# A helical minibinder against a bacterial cupin

Target, a bacterial cupin type-2 domain-containing protein: MERRIEAVGRYELLQDYSGAQMSIRILRLRGGEESVQRHVHNRSAQVYVALVGRLLVERDGEETIIEPYETAEVPPGTVHGARPLDEEAIVANISVPPLAPDDQIPASRLESANWG

Starting binder, 66 residues: MSRRERESRRRRARIRALMRRLKARRAAAGAGGDDEEDWRLIRRIVLLMLQMDDEEFWILVREMNN

Predicted complex (target, then binder):
């Protein structure tokens, strides 16, 4: 599988499906190095579903740990990110409605231009 | 119950069963990683989820959080 660098973090995008009602991205995050950086979606709600490993999900400054079978909901407009707590995490990132290409807004674009 | 509701319940139950299977396989394998069967299970879970409408998906999410 091809390793990719995404605009909202560093992780592997293993699968990217889009249906009529939702889109589903399967992500692999390796421990110590990979994460979903803080960002926001203004149109889609998202759900992170842990499939392998534990994932720490941050939503508007609140941290939640999800284990396999568990979910974290991310309403539209919520600044969020995620990182693995084990050697890896594999997660389904589900967007309802399907994630539009222009609906991934990094948190750095919401803050001042100074990257301090 | 309607045919649509029975199909939805079966689909949600199948997704949960596949997730339990994946979890059990990963626990048994330890640091196993990229097993072809694990990827087959993940693909099946995804394809079932893509059949859902949004109302059905949110029901699944609530069930998984209980």
């Amino acid at each position: 599988m091809e390793r990719r660098i995404e605009a909202v973090g560093r992780y592997e995008l293993l699968q990217d499906y889009s249906g009529a009602q939702m889109s589903i991205r399967i992500l692999r995050l390796r421990g110590g190095e990979e994460s979903v950086q803080r960002h926001v979606h203004n149109r889609s709600a998202q759900v992170y579903v842990a499939l392998v490993g534990r994932l720490l999900v941050e939503r508007d400054g609140e941290e939640t740990i999800i284990e396999p079978y568990e979910t974290a909901e991310v309403p539209p407009g919520t600044v969020h990110g995620a990182r693995p707590l084990d050697e890896e995490a594999i997660v389904a990132n589900i967007s309802v409605p399907p994630l539009a290409p222009d609906d991934q807004i990094p948190a750095s674009r919401l803050e001042s231009a100074n990257w301090g | 119950m309607s045919r649509r509701e029975r199909e939805s319940r079966r689909r949600r139950a199948r997704i949960r069963a596949l997730m339990r299977r994946l979890k059990a396989r990963r626990a048994a394998a330890g640091a196993g990683g990229d097993d072809e069967e694990d990827w087959r299970l993940i693909r099946r879970i995804v394809l079932l989820m893509l059949q859902m409408d949004d109302e059905e998906f949110w029901i699944l999410v609530r069930e998984m959080n209980n």

The site lies mostly on the target's strands. It includes the nonpolar side chains I24, I26, V47, V49, L51, V52, I94 and V96, the tyrosines Y17 and Y69, and polar residues such as Q21, T71 and E73. The binder meets it with three helices.

All structures and binding changes here are computed rather than measured, with each variant judged by how a model rates its interface. Each round makes one or two swaps in the parent, the best design up to that point.

## Helix 3 and its neighbors

Round 1. What does W58I do in the binder's helix 3?

Prediction: Binding is expected to be much weaker. W58 lies against the target's A45, V47, E73 and V96, whereas the variant cannot be docked with confidence. Isoleucine is also hydrophobic, but its short, branched side chain probably cannot replace a flat ring here.

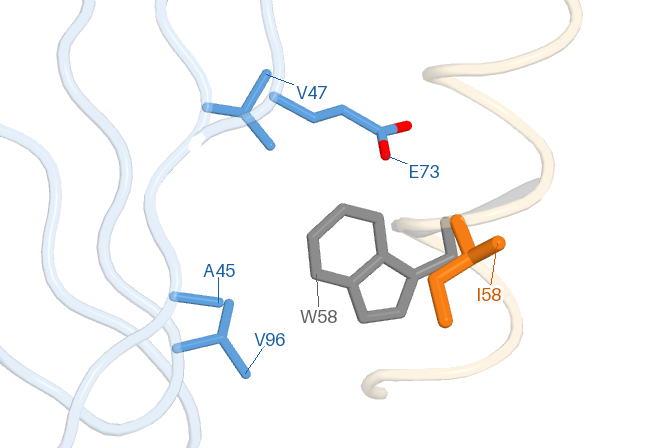
W58I beside the target's A45, V47, E73 and V96, with the old side chain gray, the new one orange and target residues blue. The close-ups each come from a single predicted structure, whose polar contacts are dashed; the text follows the consensus of the predictions, so the two can differ.

Round 2. How does M64E, near the end of helix 3, fare?

Prediction: The modelled interaction gets far weaker. M64 rests on the target's T71, and with glutamate no dependable pose emerges. Bringing a charge against this surface may cost more in lost hydration than it returns.

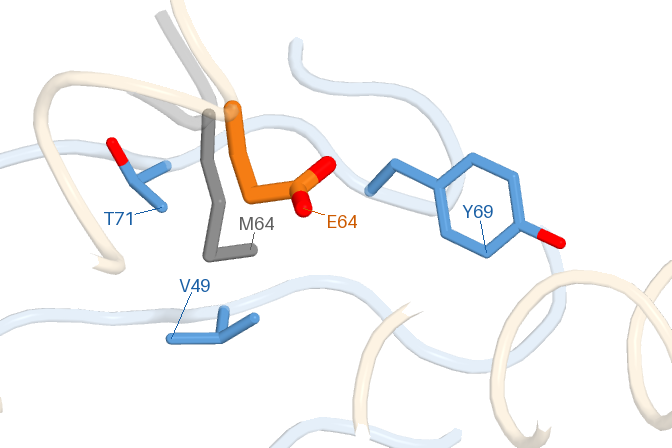
M64E near the target's V49, Y69 and T71.

Round 3. What happens when R43I in helix 2 accompanies M64V?

Prediction: Predicted affinity falls sharply. R43 only grazes the target's Q15 and Y17, M64 contacts T71, and the variant's placement is uncertain. Valine may lack methionine's reach, but either swap could be responsible.

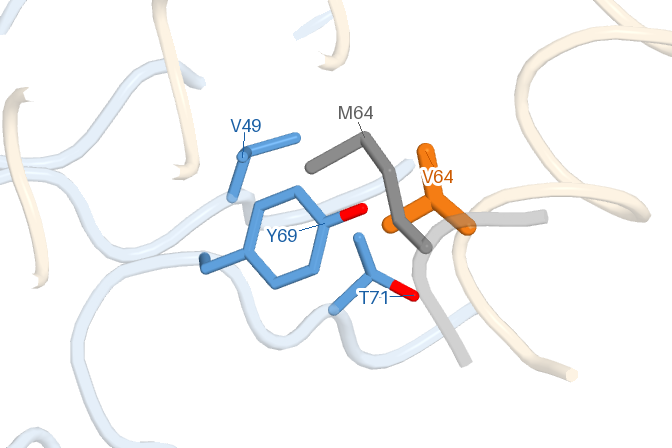
M64V with the target's V49, Y69 and T71.

## Helix 1, the long loop and helix 3

Round 4. What follows from reversing a charge in helix 1 with K23E?

Prediction: The variant is inferior by the score. K23 leans on the target's Y69, while the glutamate version has no reliable pose. Lysine's long, slender chain may suit that ring better than a carboxylate does.

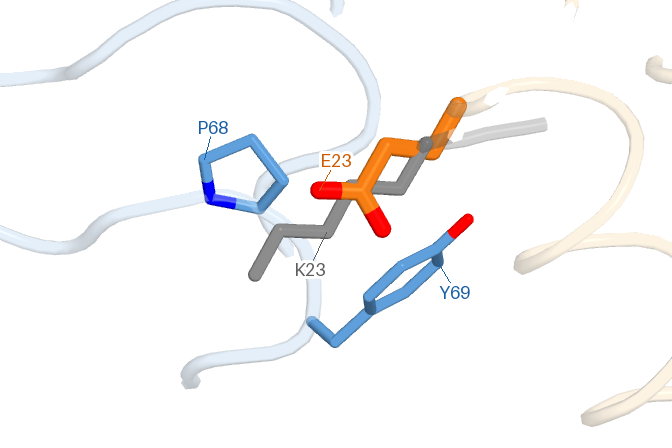
K23E beside the target's P68 and Y69.

Round 5. Does G33H, in the loop after helix 1, change anything?

Prediction: Predicted affinity holds about level. Neither glycine nor histidine keeps a steady contact with the target, which probably explains the indifference. The swap is not kept.

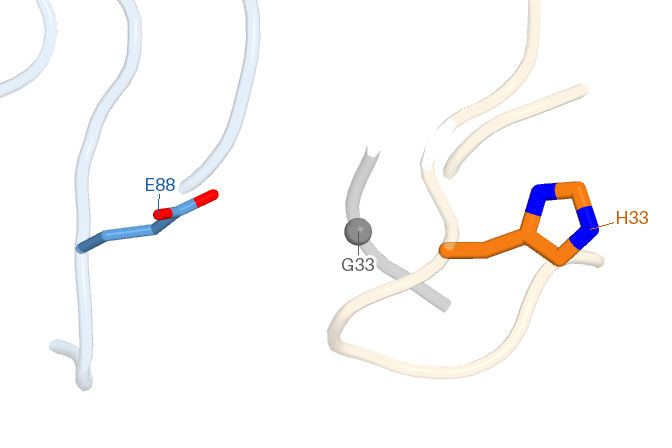
G33H and the target's E88.

Round 6. What do D54A and F57D do together in helix 3?

Prediction: The variant is expected to bind far more weakly. D54 just brushes the target's Q21 and V96, but F57 sits among M22, V47, I94 and V96. No trustworthy pose remains. A charge in that greasy patch is the likelier cause, though it is not tested alone.

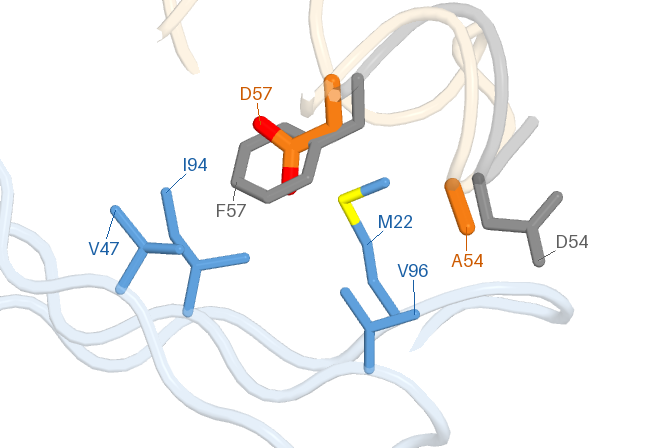
F57D and D54A, laid onto the parent's pose, with the target's M22, V47, I94 and V96.

Round 7. How does F57Y combine with M64V?

Prediction: The modelled interaction weakens greatly. The parent's contacts, F57 with the nonpolar patch and M64 with the target's T71, give way to an unresolved placement. Tyrosine may bury a hydroxyl without a partner, but M64V also figures in the round 3 loss, so the cause is ambiguous.

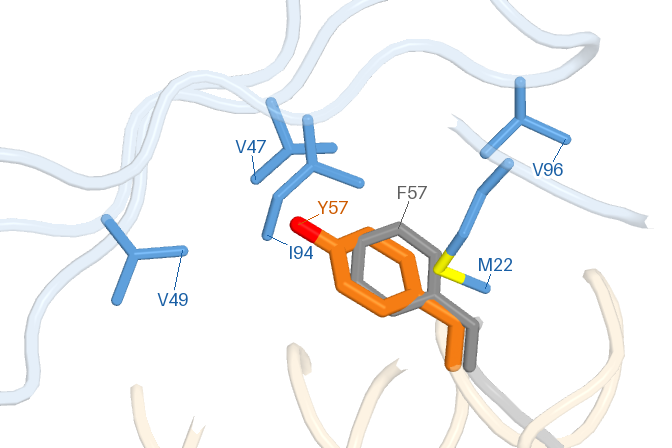
F57Y, placed on the parent's pose, among the target's M22, V47, V49, I94 and V96.

Round 8. What comes of R16A in helix 1 with A31L in the loop?

Prediction: The variant is about equal by the score. Neither original residue holds a steady contact. A16 now meets the target's Y69, and L31 skims V52, D86 and E88, but these additions bring no net gain. The starting design remains the parent.

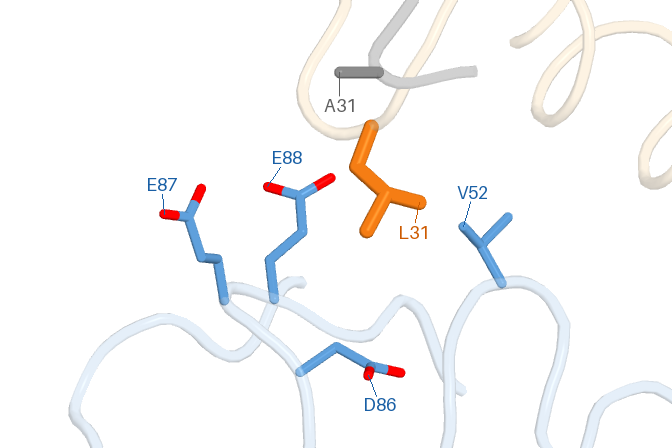
A31L near the target's V52, D86, E87 and E88.

Round 9. What is the effect of W58Y in helix 3?

Prediction: Predicted affinity rises greatly, and this variant becomes the parent. Of tryptophan's partners, the target's A45, V47, E73 and V96, tyrosine keeps only V96, so local contacts do not explain the gain.

Helix 1 changes too: the binder's R16 meets the target's Y69, R20 hydrogen-bonds to that tyrosine, and M19 reaches V49, while K23 leaves Y69. Taken with W58I, this suggests that position 58 suits an aromatic ring, and that a smaller one lets the whole binder settle differently.

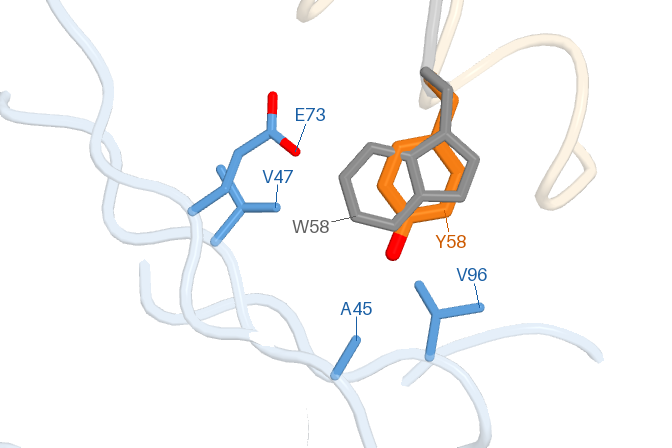
W58Y with the target's A45, V47, E73 and V96.

## Across the three helices

Round 10. How does the new parent respond to W39D and N65D?

Prediction: Binding is expected to weaken severely. W39 in helix 2 covers the target's L14 and I90, and N65 in helix 3 hydrogen-bonds to T71. The variant finds no convincing pose. Aspartate offers little nonpolar surface and cannot donate a side-chain hydrogen bond as asparagine can, so either swap might matter.

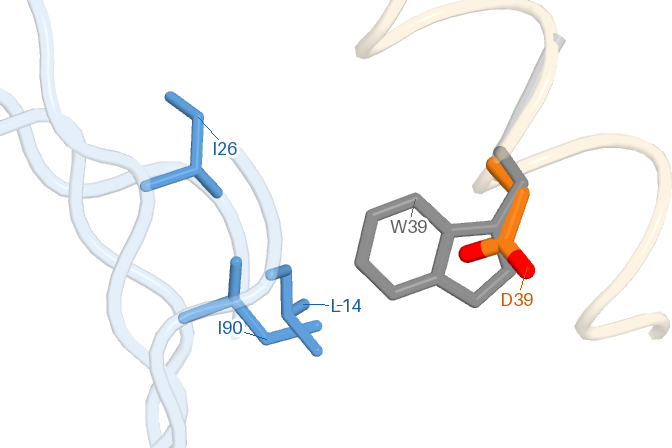
W39D near the target's L14, I26 and I90.

Round 11. What does removing a charge with D54N do?

Prediction: Predicted affinity falls. Both side chains touch the target's V96, so the local contact offers no explanation. In helix 3, V61 gains the target's T71 and N65 bonds to its backbone. In helix 1, M19 loses V49, L22 loses V52, and R20 loses its hydrogen bond to Y69. Those losses may outweigh the gains.

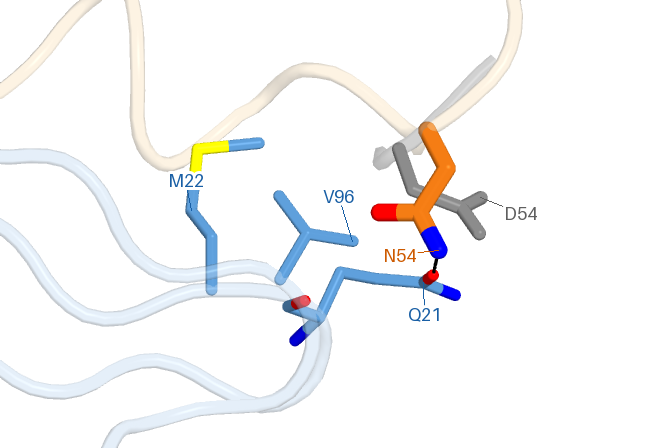
D54N beside the target's Q21, M22 and V96.

Round 12. What happens with M19Q in helix 1 and V61E in helix 3?

Prediction: The variant is far inferior by the score. M19 nestles against the target's V49 and Y69, and V61 against E73, whereas the variant cannot be placed reliably. Glutamine makes a nonpolar contact polar, and glutamate may be repelled by E73. Their effects cannot be separated.

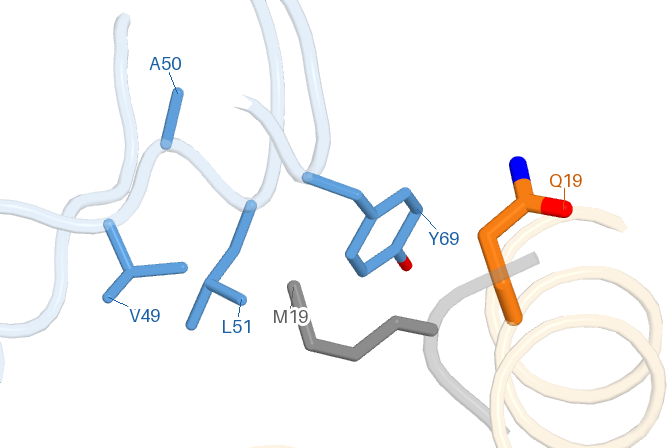
M19Q with the target's V49, A50, L51 and Y69.

Round 13. How do V46F in helix 2 and F57Y fare together?

Prediction: The modelled interaction gets much weaker. V46 fits against the target's Y17 and I26, and F57 against M22, V47, I94 and V96. With both enlarged, the pose is uncertain, possibly from crowding. F57Y has now appeared in two large losses, though never alone.

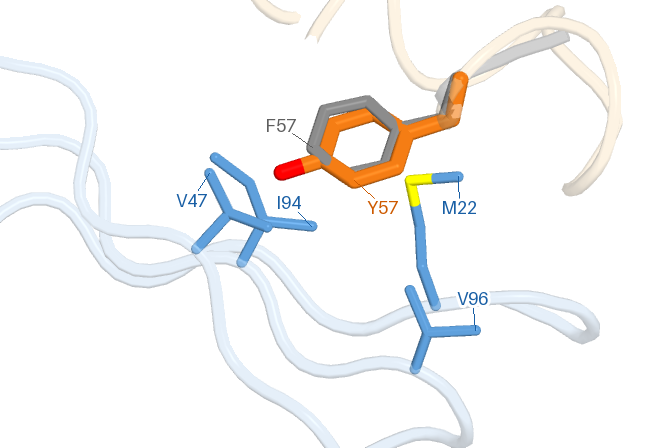
F57Y, overlaid on the parent's pose, with the target's M22, V47, I94 and V96.

Round 14. What does K23R do in helix 1?

Prediction: Predicted affinity drops steeply. In this parent K23 touches the target's P68, and arginine leaves no credible pose. Since both glutamate and arginine lose ground here, charge alone is not the explanation. Lysine's narrow shape may matter.

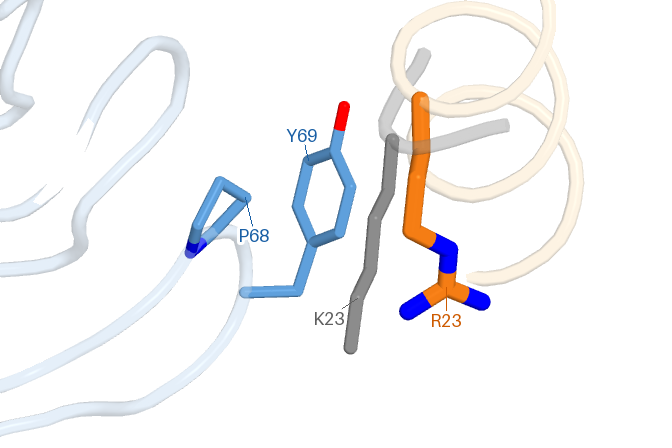
K23R beside the target's P68 and Y69.

Round 15. What results from R20Q in helix 1 with D54S in helix 3?

Prediction: The variant is predicted to bind more tightly and becomes the parent. Q20 still lies on the target's Y69, without arginine's hydrogen bond. Where D54 presses on V96, S54 only brushes Q21, M22 and V96. Elsewhere, the binder's M19 gains the target's L51, and V46 loses Y17. A smaller residue at 54 may ease the fit, but neither swap can claim the gain alone.

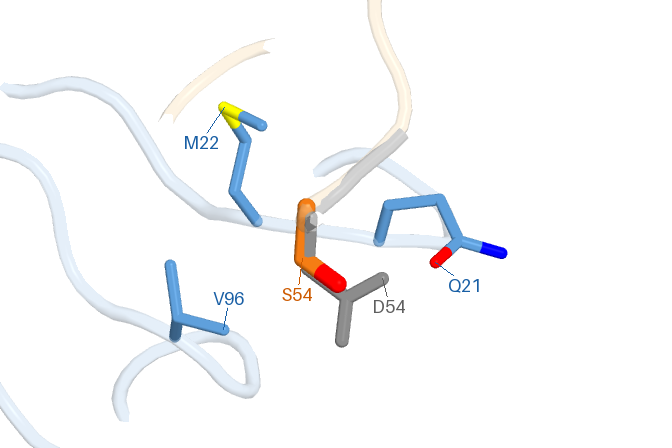
D54S near the target's Q21, M22 and V96.

Round 16. How does R16K in helix 1 pair with W39E in helix 2?

Prediction: The variant is superior by the score, and both swaps carry forward. K16 keeps arginine's contact with the target's Y69. W39 touches only L14 in the parent, and E39 has no steady partner. These contacts do not account for the improvement. They do show that the tryptophan is dispensable here, which casts some suspicion on N65D in round 10.

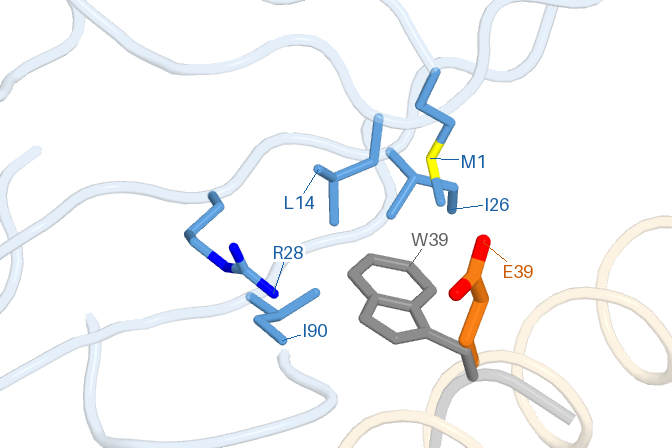
W39E with the target's M1, L14, I26, R28 and I90.

## Around the turn between helices 2 and 3

Round 17. What do L50F in helix 2 and D53L in the following loop do?

Prediction: The modelled interaction becomes far weaker. L50 rests on the target's Y17 and I24, and D53 on Q21, but the variant has no settled pose. Phenylalanine may be too bulky, or leucine may be a poor substitute for aspartate in the turn.

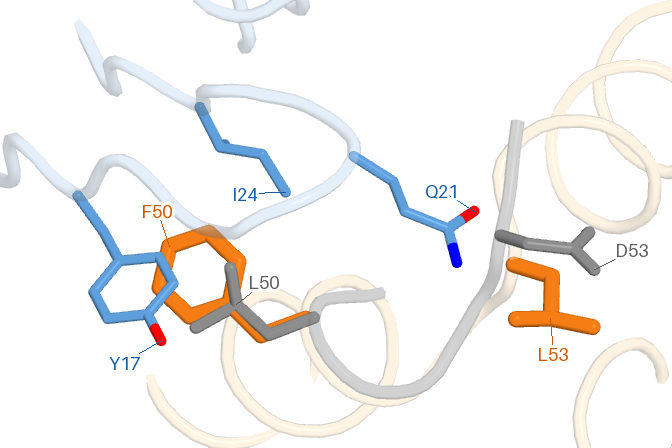
L50F and D53L near the target's Y17, Q21 and I24.

Round 18. What is the outcome of K16V in helix 1 with D53N?

Prediction: Binding is expected to be much weaker. V16 still touches the target's Y69 and N53 still touches Q21, so the contacts leave the loss unexplained. Both variants at 53 remove its charge, which hints at a role for aspartate, although valine's poor helix-forming tendency could also contribute.

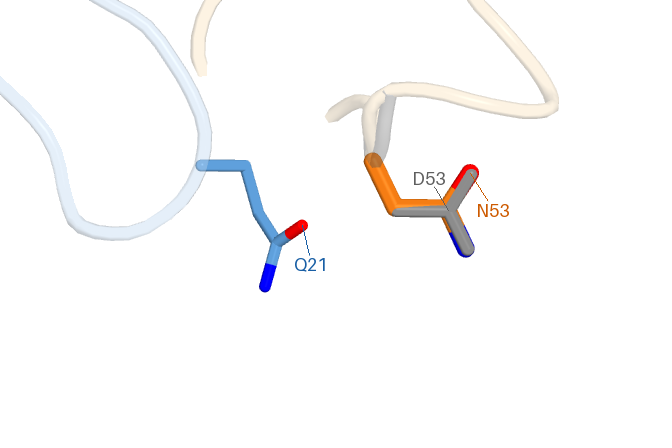
D53N beside the target's Q21.

Round 19. What happens when K16E accompanies S54I?

Prediction: Predicted affinity falls, and the parent stays. E16 loses lysine's contact with the target's Y69. Where serine makes only glancing contact, I54 presses on Q21 and V96 and forms a backbone hydrogen bond with Q21.

The binder's M64 gains the target's V49 and T71, and N65 bonds to the T71 backbone. However, M19 loses V49, K23 loses P68, and D53 loses Q21. As in round 11, helix 3 gains contacts while helix 1 sheds them, a trade that appears unfavorable.

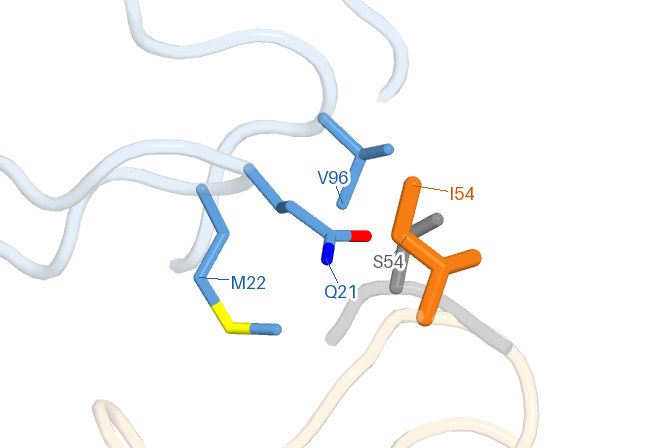
S54I with the target's Q21, M22 and V96.

## What this target wants from a binder

The best design comes from round 16 and carries R16K, R20Q, W39E, D54S and W58Y. It is predicted to bind far more tightly than the start, with a confidently modelled interface.

Final binder: MSRRERESRRRRARIKALMQRLKARRAAAGAGGDDEEDERLIRRIVLLMLQMDSEEFYILVREMNN

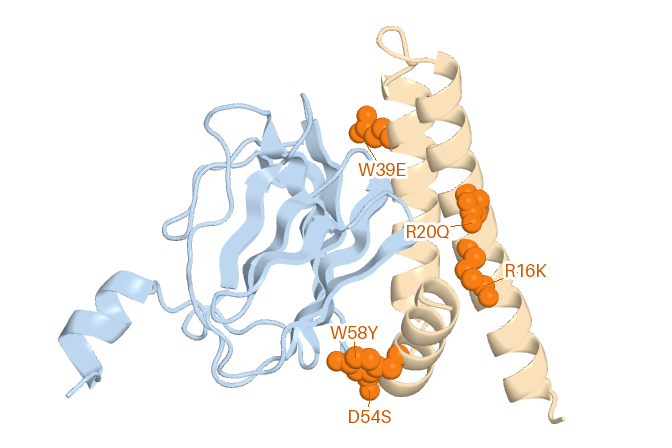
The final complex, with the target pale blue, the binder pale orange and the side chains that differ from the start as orange spheres.

The predictions favor a nonpolar core shared among all three helices. The binder's M19 and L22 cover the target's V49, L51 and V52. Its I42, V46, M49 and L50 spread over Y17, I24, I26, L51, I90 and I94, and its F57 meets M22, V47 and I94. Tyrosine at binder position 58, against the target's V96, is the only swap that improves the prediction when tested alone.

Around that core, the favored design sets K16, Q20 and M64 against the target's Y69, K23 against P68, D53 against Q21, and V61 against T71 and E73. The binder's N65 hydrogen-bonds to T71, and its R26 forms a salt bridge with E88. A small serine at 54 and a glutamate at 39 are accommodated, while loop positions 31 and 33 seem permissive.

Single swaps argue against isoleucine at 58, glutamate at 64, glutamate or arginine at 23, and asparagine at 54. Paired swaps suggest, less firmly, avoiding polar groups at 19 and 57, a negative charge at 61, larger side chains at 46 and 50, and loss of aspartate at 53. Throughout, the predictions favor keeping helix 1 seated over adding contacts in helix 3 at its expense.